The target is stage V sporulation protein G from an unclassified Planctomycetota bacterium, possibly just one domain of it, and the binder is a 115-residue nanobody. Every structure and binding outcome here is a computed prediction, with no affinity measurement behind it.

Target sequence: MVITEVKIKLMPGREDKLRAFCSVTLDDSLVIRELKVIEGSKGTFVAMPSRKLTEKCSRCGVKNHIRSFYCNECGAKLIPQKGFKDVKGNPKFHAEIAHPINTQAREYIQKTVLDAYGKEVQLSAQPGYKPSAMEDLTEE

Starting nanobody: QVQLQESGGGLVQAGGSLRLSCAVSGITSSDYDVYWYRQAPGKQRELVAIIEDDGTTNYADSAKGRFTISRDNTKNTVYLQMDNLKPEDTAVYYCNADYLPFSYWGQGTQVTVSS

Modelled complex:
């Protein structure tokens, strides 16, 4: 597995931890979008794309948040699911939709994306900077 | 740094109202869900209300019909309006926000309902 392209879209401002959105292309063949560059207490790191957990209502089939008490469409009573827990033991109601399955892959993706992020930050300080074209990224 | 700060707690007589606020700082988007939990002395912490990033709400049976969760994305603040308060509502109230990849908690605000 080789990362053949990284695209970085820097976030405006510096008021939160989110510094950039990213996409990576694997082996010129597969793109993963919505990776994030995050400023943490131990420095900058890469977060994989994630989605909130949902479950279908057994009565009407509409998806609801996994902790919902009642279906937002039909009002049927739901049994809230407990979800997953993070490394600190707190409830986690989101799951990665793409993730490395071993440490070597995780470190490779992180190093490659963070190197590209650093280069993009340097470029952004130059006159005439044009942000990378990154289609369909959610800004929020 | 992302921080959640609850306010608006206090002492109130049964049948009264309080409005709790959860001010979210350090996030420039509204792409996060917020939960209100409460924990009474000697009891397990319980989920009371949910508001999702798109404004969709959901309530536990204990809160339904009496509590209203809302958000003001221009102020990055989530509210819990609590009406017709009962002594059983006495607890420390916590806001919790999911902002990937992290989950953030406030320090809590005390609500005390006297008979």
């Amino acid at each position: 597995m080789v990362i053949t392209e990284v695209k970085i879209k820097l976030m405006p401002g510096r008021e939160d931890k989110l510094r950039a959105f990213c996409s990576v292309t694997l082996d010129d063949s597969l793109v993963i979008r919505e990776l994030k560059v995050i400023e943490g207490s131990k420095g900058t790191f890469v977060a994989m794309p994630s989605r909130k957990l949902t479950e279908k209502c057994s009565r009407c089939g509409v998806k609801n948040h996994i902790r919902s008490f009642y279906c937002n469409e039909c009002g049927a009573k739901l049994i809230p699911q407990k979800g997953f827990k993070d490394v600190k033991g707190n409830p986690k109601f989101h799951a990665e939709i793409a993730h490395p399955i071993n440490t070597q892959a995780r470190e490779y993706i992180q190093k490659t994306v963070l190197d590209a992020y650093g280069k993009e930050v340097q470029l952004s300080a130059q006159p005439g900077y044009k942000p990378s074209a990154m289609e369909d990224l959610t800004e929020e | 740094q992302v921080q959640l700060q609850e306010s608006g707690g206090g002492l109130v007589q049964a049948g009264g109202s309080l409005r709790l606020s959860c001010a979210v700082s350090g996030i420039t988007s509204s792409d996060y869900d917020v939960y209100w939990y409460r924990q009474a002395p000697g009891k397990q912490r319980e989920l009371v209300a949910i508001i999702e990033d798109d404004g969709t709400t959901n309530y536990a049976d204990s809160a339904k019909g009496r509590f209203t969760i809302s958000r003001d994305n221009t102020k990055n603040t989530v509210y819990l309006q609590m009406d017709n308060l009962k002594p059983e509502d006495t607890a420390v109230y916590y806001c919790n926000a999911d902002y990937l990849p992290f989950s953030y908690w406030g320090q809590g605000t005390q609500v005390t309902v006297s008979s």

Residues are numbered sequentially along each chain, not by an antibody scheme. In the starting model, the nanobody's Asp33, Glu52 and Asp53 form salt bridges with target Lys52, and its Tyr35 hydrogen-bonds to target His65. CDR2 and the nearby framework lie along the target loop from Arg67 to Asn72. CDR3 covers target strand residues including Phe45 and His94, while Thr28 in CDR1 meets target Glu15 and Asp16.

Each step mutates the parent, meaning the best design so far, and is compared with it.

## Step 1: positions 50 and 98

With tyrosine in place of Ile50 (CDR2) and leucine in place of Asp98 (CDR3), predicted binding is reduced. In the parent, Ile50 rests against target Arg67 and Asp98 against target His94. The mutant cannot be placed reliably, so the effects of added bulk and lost charge are unclear.

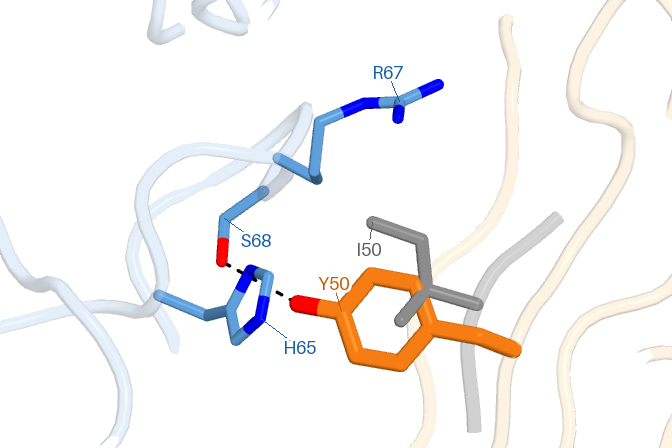
Tyrosine in place of Ile50 near target His65, Arg67 and Ser68, with the old side chain gray, the new one orange and target residues blue. Each close-up shows one of several predicted models, with close polar atoms joined by dashes; the text follows the consensus of the predictions, so the two can differ.

## Step 2: positions 26 and 33

Alanine in place of Gly26 and tyrosine in place of Asp33, both in CDR1, give what is expected to be a weaker binder. Its position on the target is uncertain. Gly26 only skims the target, whereas Asp33 pairs with target Lys52, so losing that charge is the likelier cause.

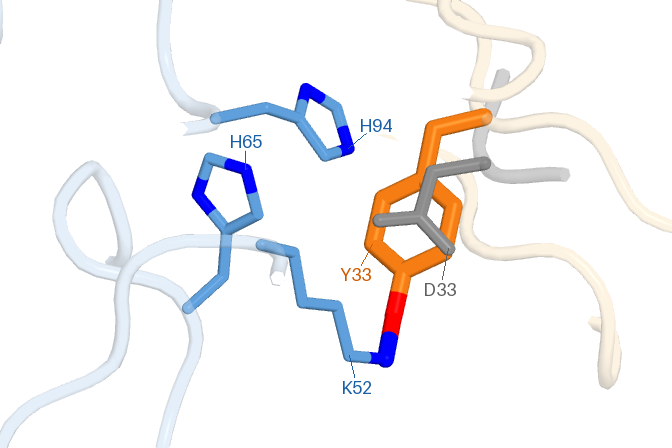
Tyrosine in place of Asp33, with target Lys52, His65 and His94.

## Step 3: positions 53 and 99

The design with asparagine in place of Asp53 (CDR2) and phenylalanine in place of Tyr99 (CDR3) is predicted to bind worse. No dependable pose emerges. Asparagine keeps aspartate's shape but cannot make its salt bridge to target Lys52, while Tyr99 only grazes target Asp16 and Leu18 in this parent.

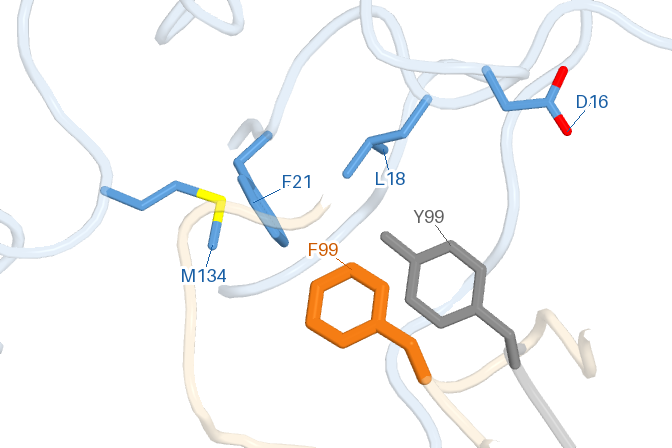
Phenylalanine in place of Tyr99, with target Asp16, Leu18 and Phe21.

## Step 4: positions 53 and 98

Predicted binding is weaker with serine in place of Asp53 and asparagine in place of Asp98. These remove negative charges beside target Lys52 and His94, respectively. The pose is again uncertain, but the result fits a preference for acid near that lysine.

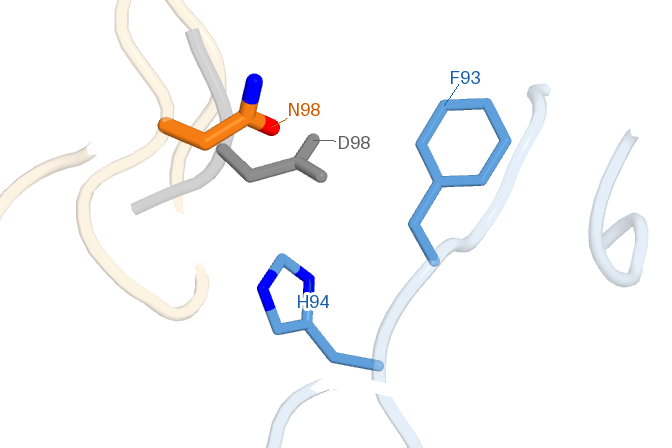
Asparagine in place of Asp98, with target Phe93 and His94.

## Step 5: positions 35 and 59

Glutamine in place of Tyr35 (CDR1) and leucine in place of Tyr59 (CDR2) leave predicted binding essentially unchanged. Gln35 gives up the ring's contacts with target His65 and Phe93 and hydrogen-bonds to target Arg67, which also gains a salt bridge from Asp98. Thr28 loses its hydrogen bond to target Asp16, and position 59 stays peripheral. Gains and losses seem to cancel, and the parent is kept.

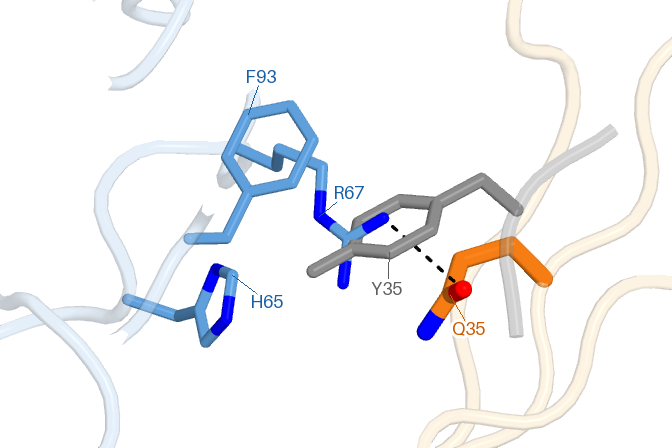
Glutamine in place of Tyr35, with target His65, Arg67 and Phe93.

## Step 6: positions 56 and 103

With lysine in place of Thr56 (CDR2) and glutamine in place of Ser103 (CDR3), the modelled interface improves greatly. Serine hardly reaches target Pro91, but the longer glutamine hydrogen-bonds to its backbone and lies against target Phe93. Lys56 touches target Asn72 more lightly than threonine does. Elsewhere, Asp98 gains a hydrogen bond to target His94 and Tyr99 settles against target Asp16.

Glutamine's reach is a plausible explanation, though neither mutation is tested alone. Both are carried forward.

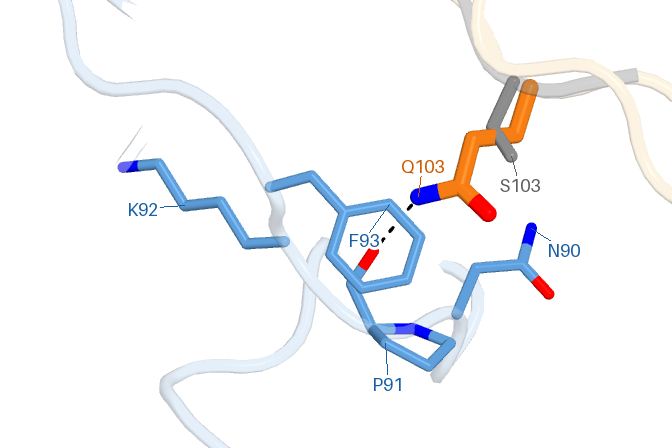
Glutamine in place of Ser103, with target Asn90, Pro91, Lys92 and Phe93.

## Step 7: positions 29 and 99

Glutamine in place of Ser29 (CDR1) and phenylalanine in place of Tyr99 reduce predicted binding. In the parent, the Ser29 backbone and Tyr99 both hydrogen-bond to target Asp16. The replacements lean instead on target Met11 and Leu18, respectively, and these nonpolar contacts apparently do not compensate.

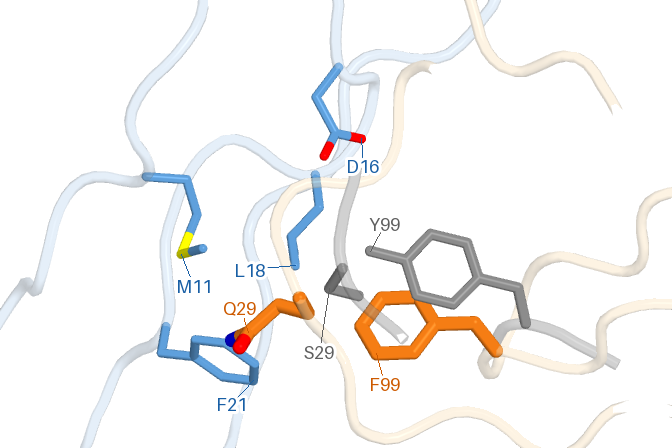
Phenylalanine in place of Tyr99 and glutamine in place of Ser29, with target Met11, Asp16 and Leu18.

## Step 8: positions 35 and 101

Tryptophan in place of Tyr35 and methionine in place of Pro101 (CDR3) give what is expected to be a much stronger binder. Trp35 loses tyrosine's hydrogen bond to target His65, but its broader ring spans target His65, Arg67 and Phe93, side chains well suited to an aromatic neighbour. Framework Tyr37 also gains a hydrogen bond to that arginine.

CDR3 rearranges. Proline contacts target Ile38, Phe45 and Ala47, whereas methionine lies on target His94. Leu100 moves onto target Lys17 and Leu18, and Gln103 loses its bond to target Pro91. The credit cannot be divided, and both mutations enter the new parent.

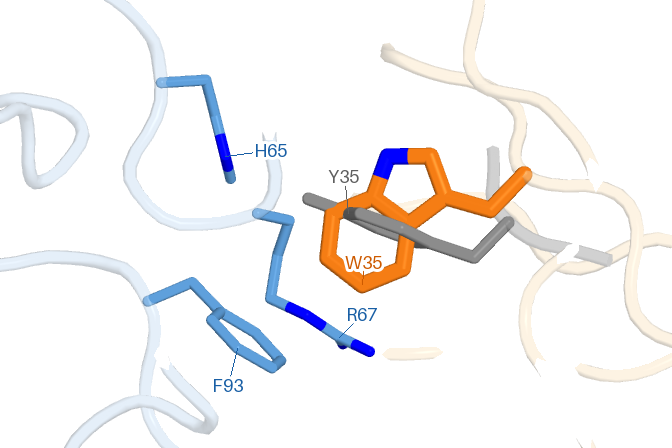
Tryptophan in place of Tyr35, with target His65, Arg67 and Phe93.

## Step 9: positions 26 and 27

The modelled interface deteriorates sharply with tyrosine in place of both Gly26 and Ile27 in CDR1. Tyr26 reaches target Glu15, but Thr28 loses contact with it, and position 27 still only brushes target Asp16. The Thr57 backbone also loses its hydrogen bond to target Asn72. The bulky rings may shift the nanobody's seating.

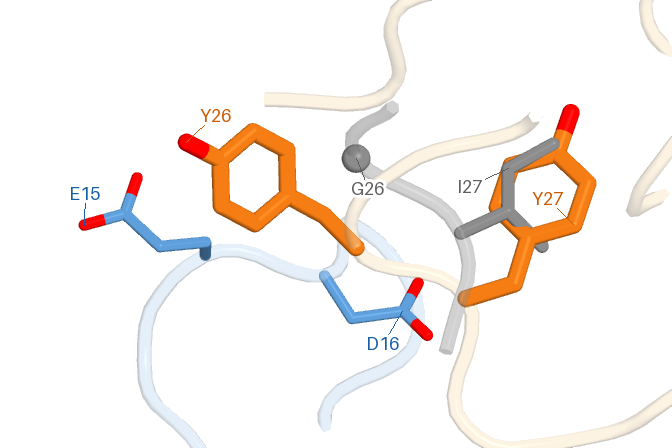
Tyrosine in place of Gly26 and Ile27, with target Glu15 and Asp16.

## Step 10: positions 27 and 99

With tyrosine in place of Ile27 and phenylalanine in place of Tyr99, predicted binding is far weaker. Tyr27 now presses against target Asp16, but Phe99, lacking the hydroxyl to bond with that aspartate, holds no stable contact. Thr28 and Thr57 lose the same contacts as in step 9, suggesting that Tyr27 shares responsibility.

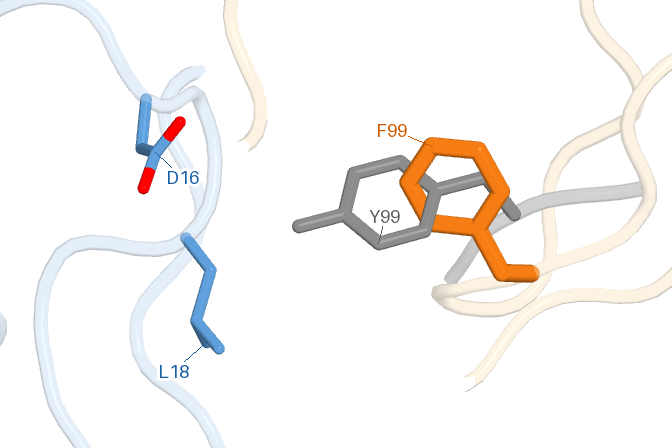
Phenylalanine in place of Tyr99, with target Asp16 and Leu18.

## Step 11: positions 27 and 50

A design with histidine in place of Ile27 and glutamine in place of Ile50 is predicted to bind worse. His27 remains marginal, while Gln50 swaps packing on target Arg67 for a hydrogen bond to target Ser68. Asn96 and Gln103 gain bonds to the arginine, but Leu47 leaves it and Trp35 leaves target Phe93. Close packing may matter more here than added polar contacts.

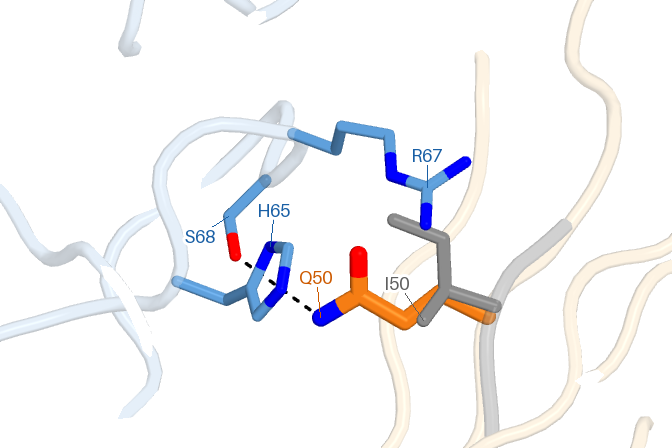
Glutamine in place of Ile50, with target His65, Arg67 and Ser68.

## Step 12: positions 33 and 99

Threonine in place of Asp33 and phenylalanine in place of Tyr99 greatly reduce predicted binding. The mutant has no trustworthy pose. It lacks both the charge that Asp33 offers target Lys52 and the hydroxyl that Tyr99 offers target Asp16, and either could matter.

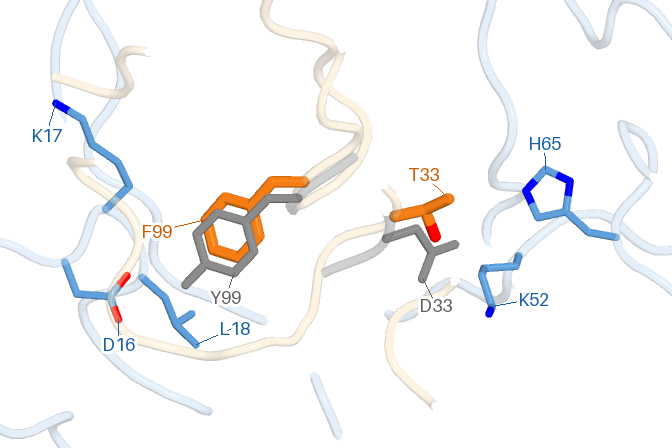
Phenylalanine in place of Tyr99 and threonine in place of Asp33, with target Asp16 and Lys52.

## Step 13: positions 35 and 57

Arginine in place of Trp35 and serine in place of Thr57 (CDR2) yield what is expected to be a much weaker binder. Ser57 keeps the backbone bond to target Asn72. Arg35 hydrogen-bonds to target His65 and still touches target Phe93, but target Arg67 loses its contacts with both position 35 and Tyr37. Repulsion between the arginines would explain why neutral glutamine seems tolerated here in step 5 and arginine does not.

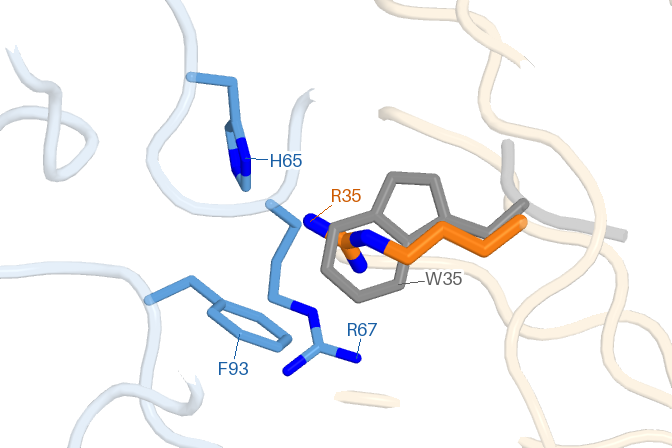
Arginine in place of Trp35, with target His65, Arg67 and Phe93.

## Step 14: positions 58 and 99

Predicted binding is much weaker with threonine in place of Asn58 (CDR2) and phenylalanine in place of Tyr99. Asn58 sits against target Ser68 and hydrogen-bonds to the backbone of target Phe69 and Tyr70. The shorter, branched threonine may be unable to copy this, but the pose is unresolved and the Tyr99 hydroxyl is also missing.

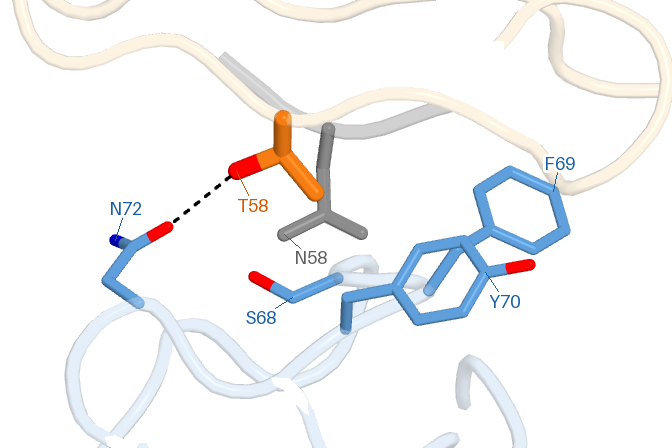
Threonine in place of Asn58, with target Ser68, Phe69, Tyr70 and Asn72.

## Step 15: positions 57 and 59

With serine in place of Thr57 and asparagine in place of Tyr59, the modelled interface deteriorates. Position 59 only skirts target Phe69 and Tyr70 either way, while position 57 loses its backbone bond to target Asn72. Serine keeps that bond in step 13, so the cause may be an indirect change in CDR2's shape.

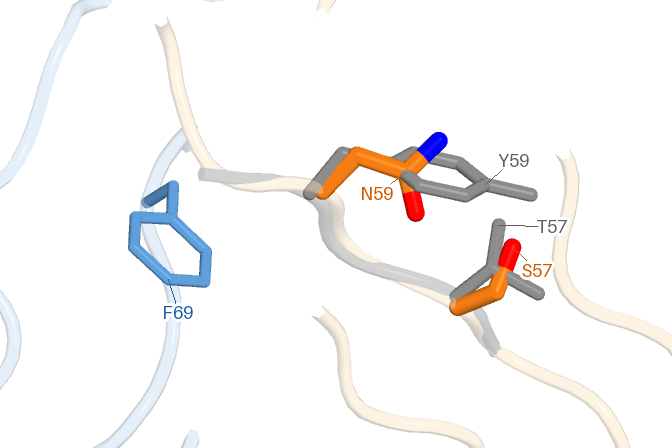
Asparagine in place of Tyr59 and serine in place of Thr57, with target Phe69.

## Step 16: positions 57 and 103

Tyrosine in place of Thr57 and tryptophan in place of Gln103 produce a design predicted to bind far worse. Trp103 adds target Pro91 to glutamine's contact with target Phe93. However, position 57 no longer bonds to target Asn72, nor Tyr37 to target Arg67. The extra ring contact seems not to repay those losses.

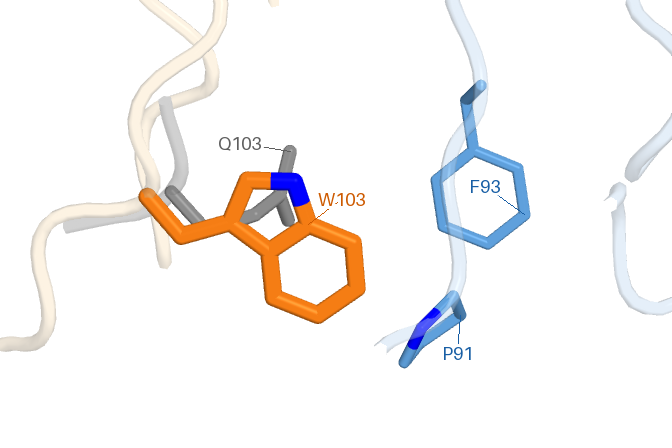
Tryptophan in place of Gln103, with target Pro91 and Phe93.

## Step 17: positions 50 and 98

Predicted binding is greatly reduced by valine in place of Ile50 and asparagine in place of Asp98. Valine, a carbon shorter, no longer stays in contact with target Arg67, and Gln103 comes away from target Phe93. Position 98 only grazes target His94 before and after, so any cost there may come from the lost charge.

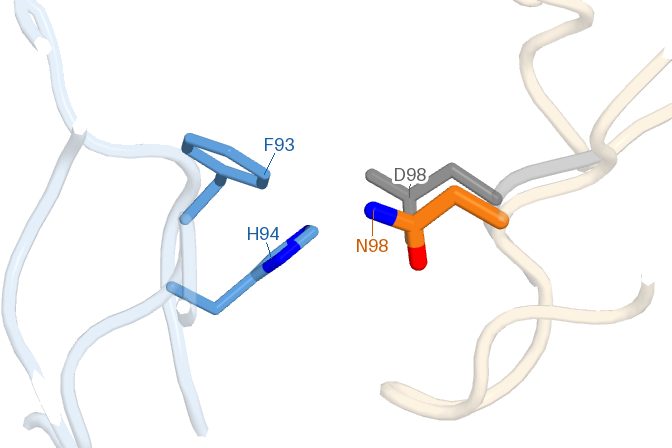
Asparagine in place of Asp98, with target Phe93 and His94.

## Step 18: positions 27 and 101

With tyrosine in place of Ile27 and tyrosine in place of Met101, the modelled interface deteriorates markedly. Tyr101 leaves target His94 for target Ala47, Ser50, Lys92 and Glu96, hydrogen-bonding to that glutamate and the target's Met48 backbone. Tyr27 lies on target Asp16 and Leu18, while Tyr99 loses its hold on the aspartate. Tyr27 may displace Tyr99, so the result says little about Tyr101 alone.

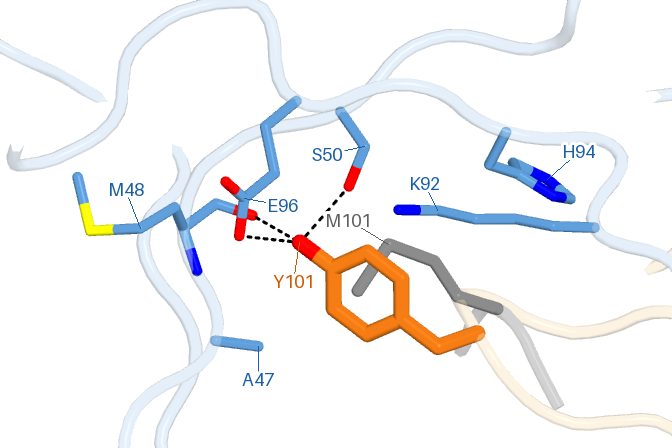
Tyrosine in place of Met101, with target Ala47, Met48, Ser50, Lys92, His94 and Glu96.

## The resulting design

The best design comes from step 8 and carries Trp35, Lys56, Met101 and Gln103. It has a confidently modelled interface and is predicted to bind far better than the starting nanobody.

Final sequence: QVQLQESGGGLVQAGGSLRLSCAVSGITSSDYDVWWYRQAPGKQRELVAIIEDDGKTNYADSAKGRFTISRDNTKNTVYLQMDNLKPEDTAVYYCNADYLMFQYWGQGTQVTVSS

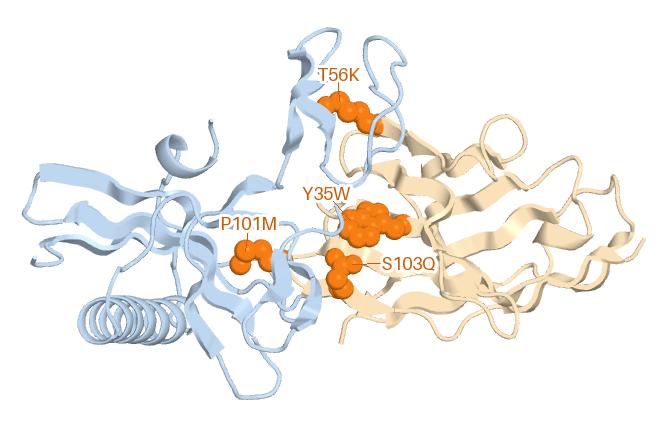
The whole final complex, with the target pale blue, the nanobody pale orange and side chains that differ from the start as orange spheres.

## What this target wants

The predictions favor acidic side chains at binder positions 33, 52 and 53 around target Lys52. Against target His65, Arg67 and Phe93 they favor a broad aromatic at 35, with Tyr37, Leu47 and Ile50 also meeting the arginine. The target loop from Ser68 to Asn72 suits the hydrogen bonding of the binder's Thr57 backbone, Asn58 and Asp61, and target Asp16 suits the hydroxyls of Thr28 and Tyr99. In CDR3, the favored design places nonpolar Leu100, Met101 and Phe102 across the target's strands and extends Gln103 to target Phe93.

The predictions disfavor removing the binder's acids at 33, 53 or 98, putting rings at 27 or arginine at 35, replacing Ile50 or Thr57, and dropping the Tyr99 hydroxyl. Because mutations always come in pairs, these are inferences, firmest where the pattern recurs. Overall, the models favor added packing that preserves the existing polar anchors.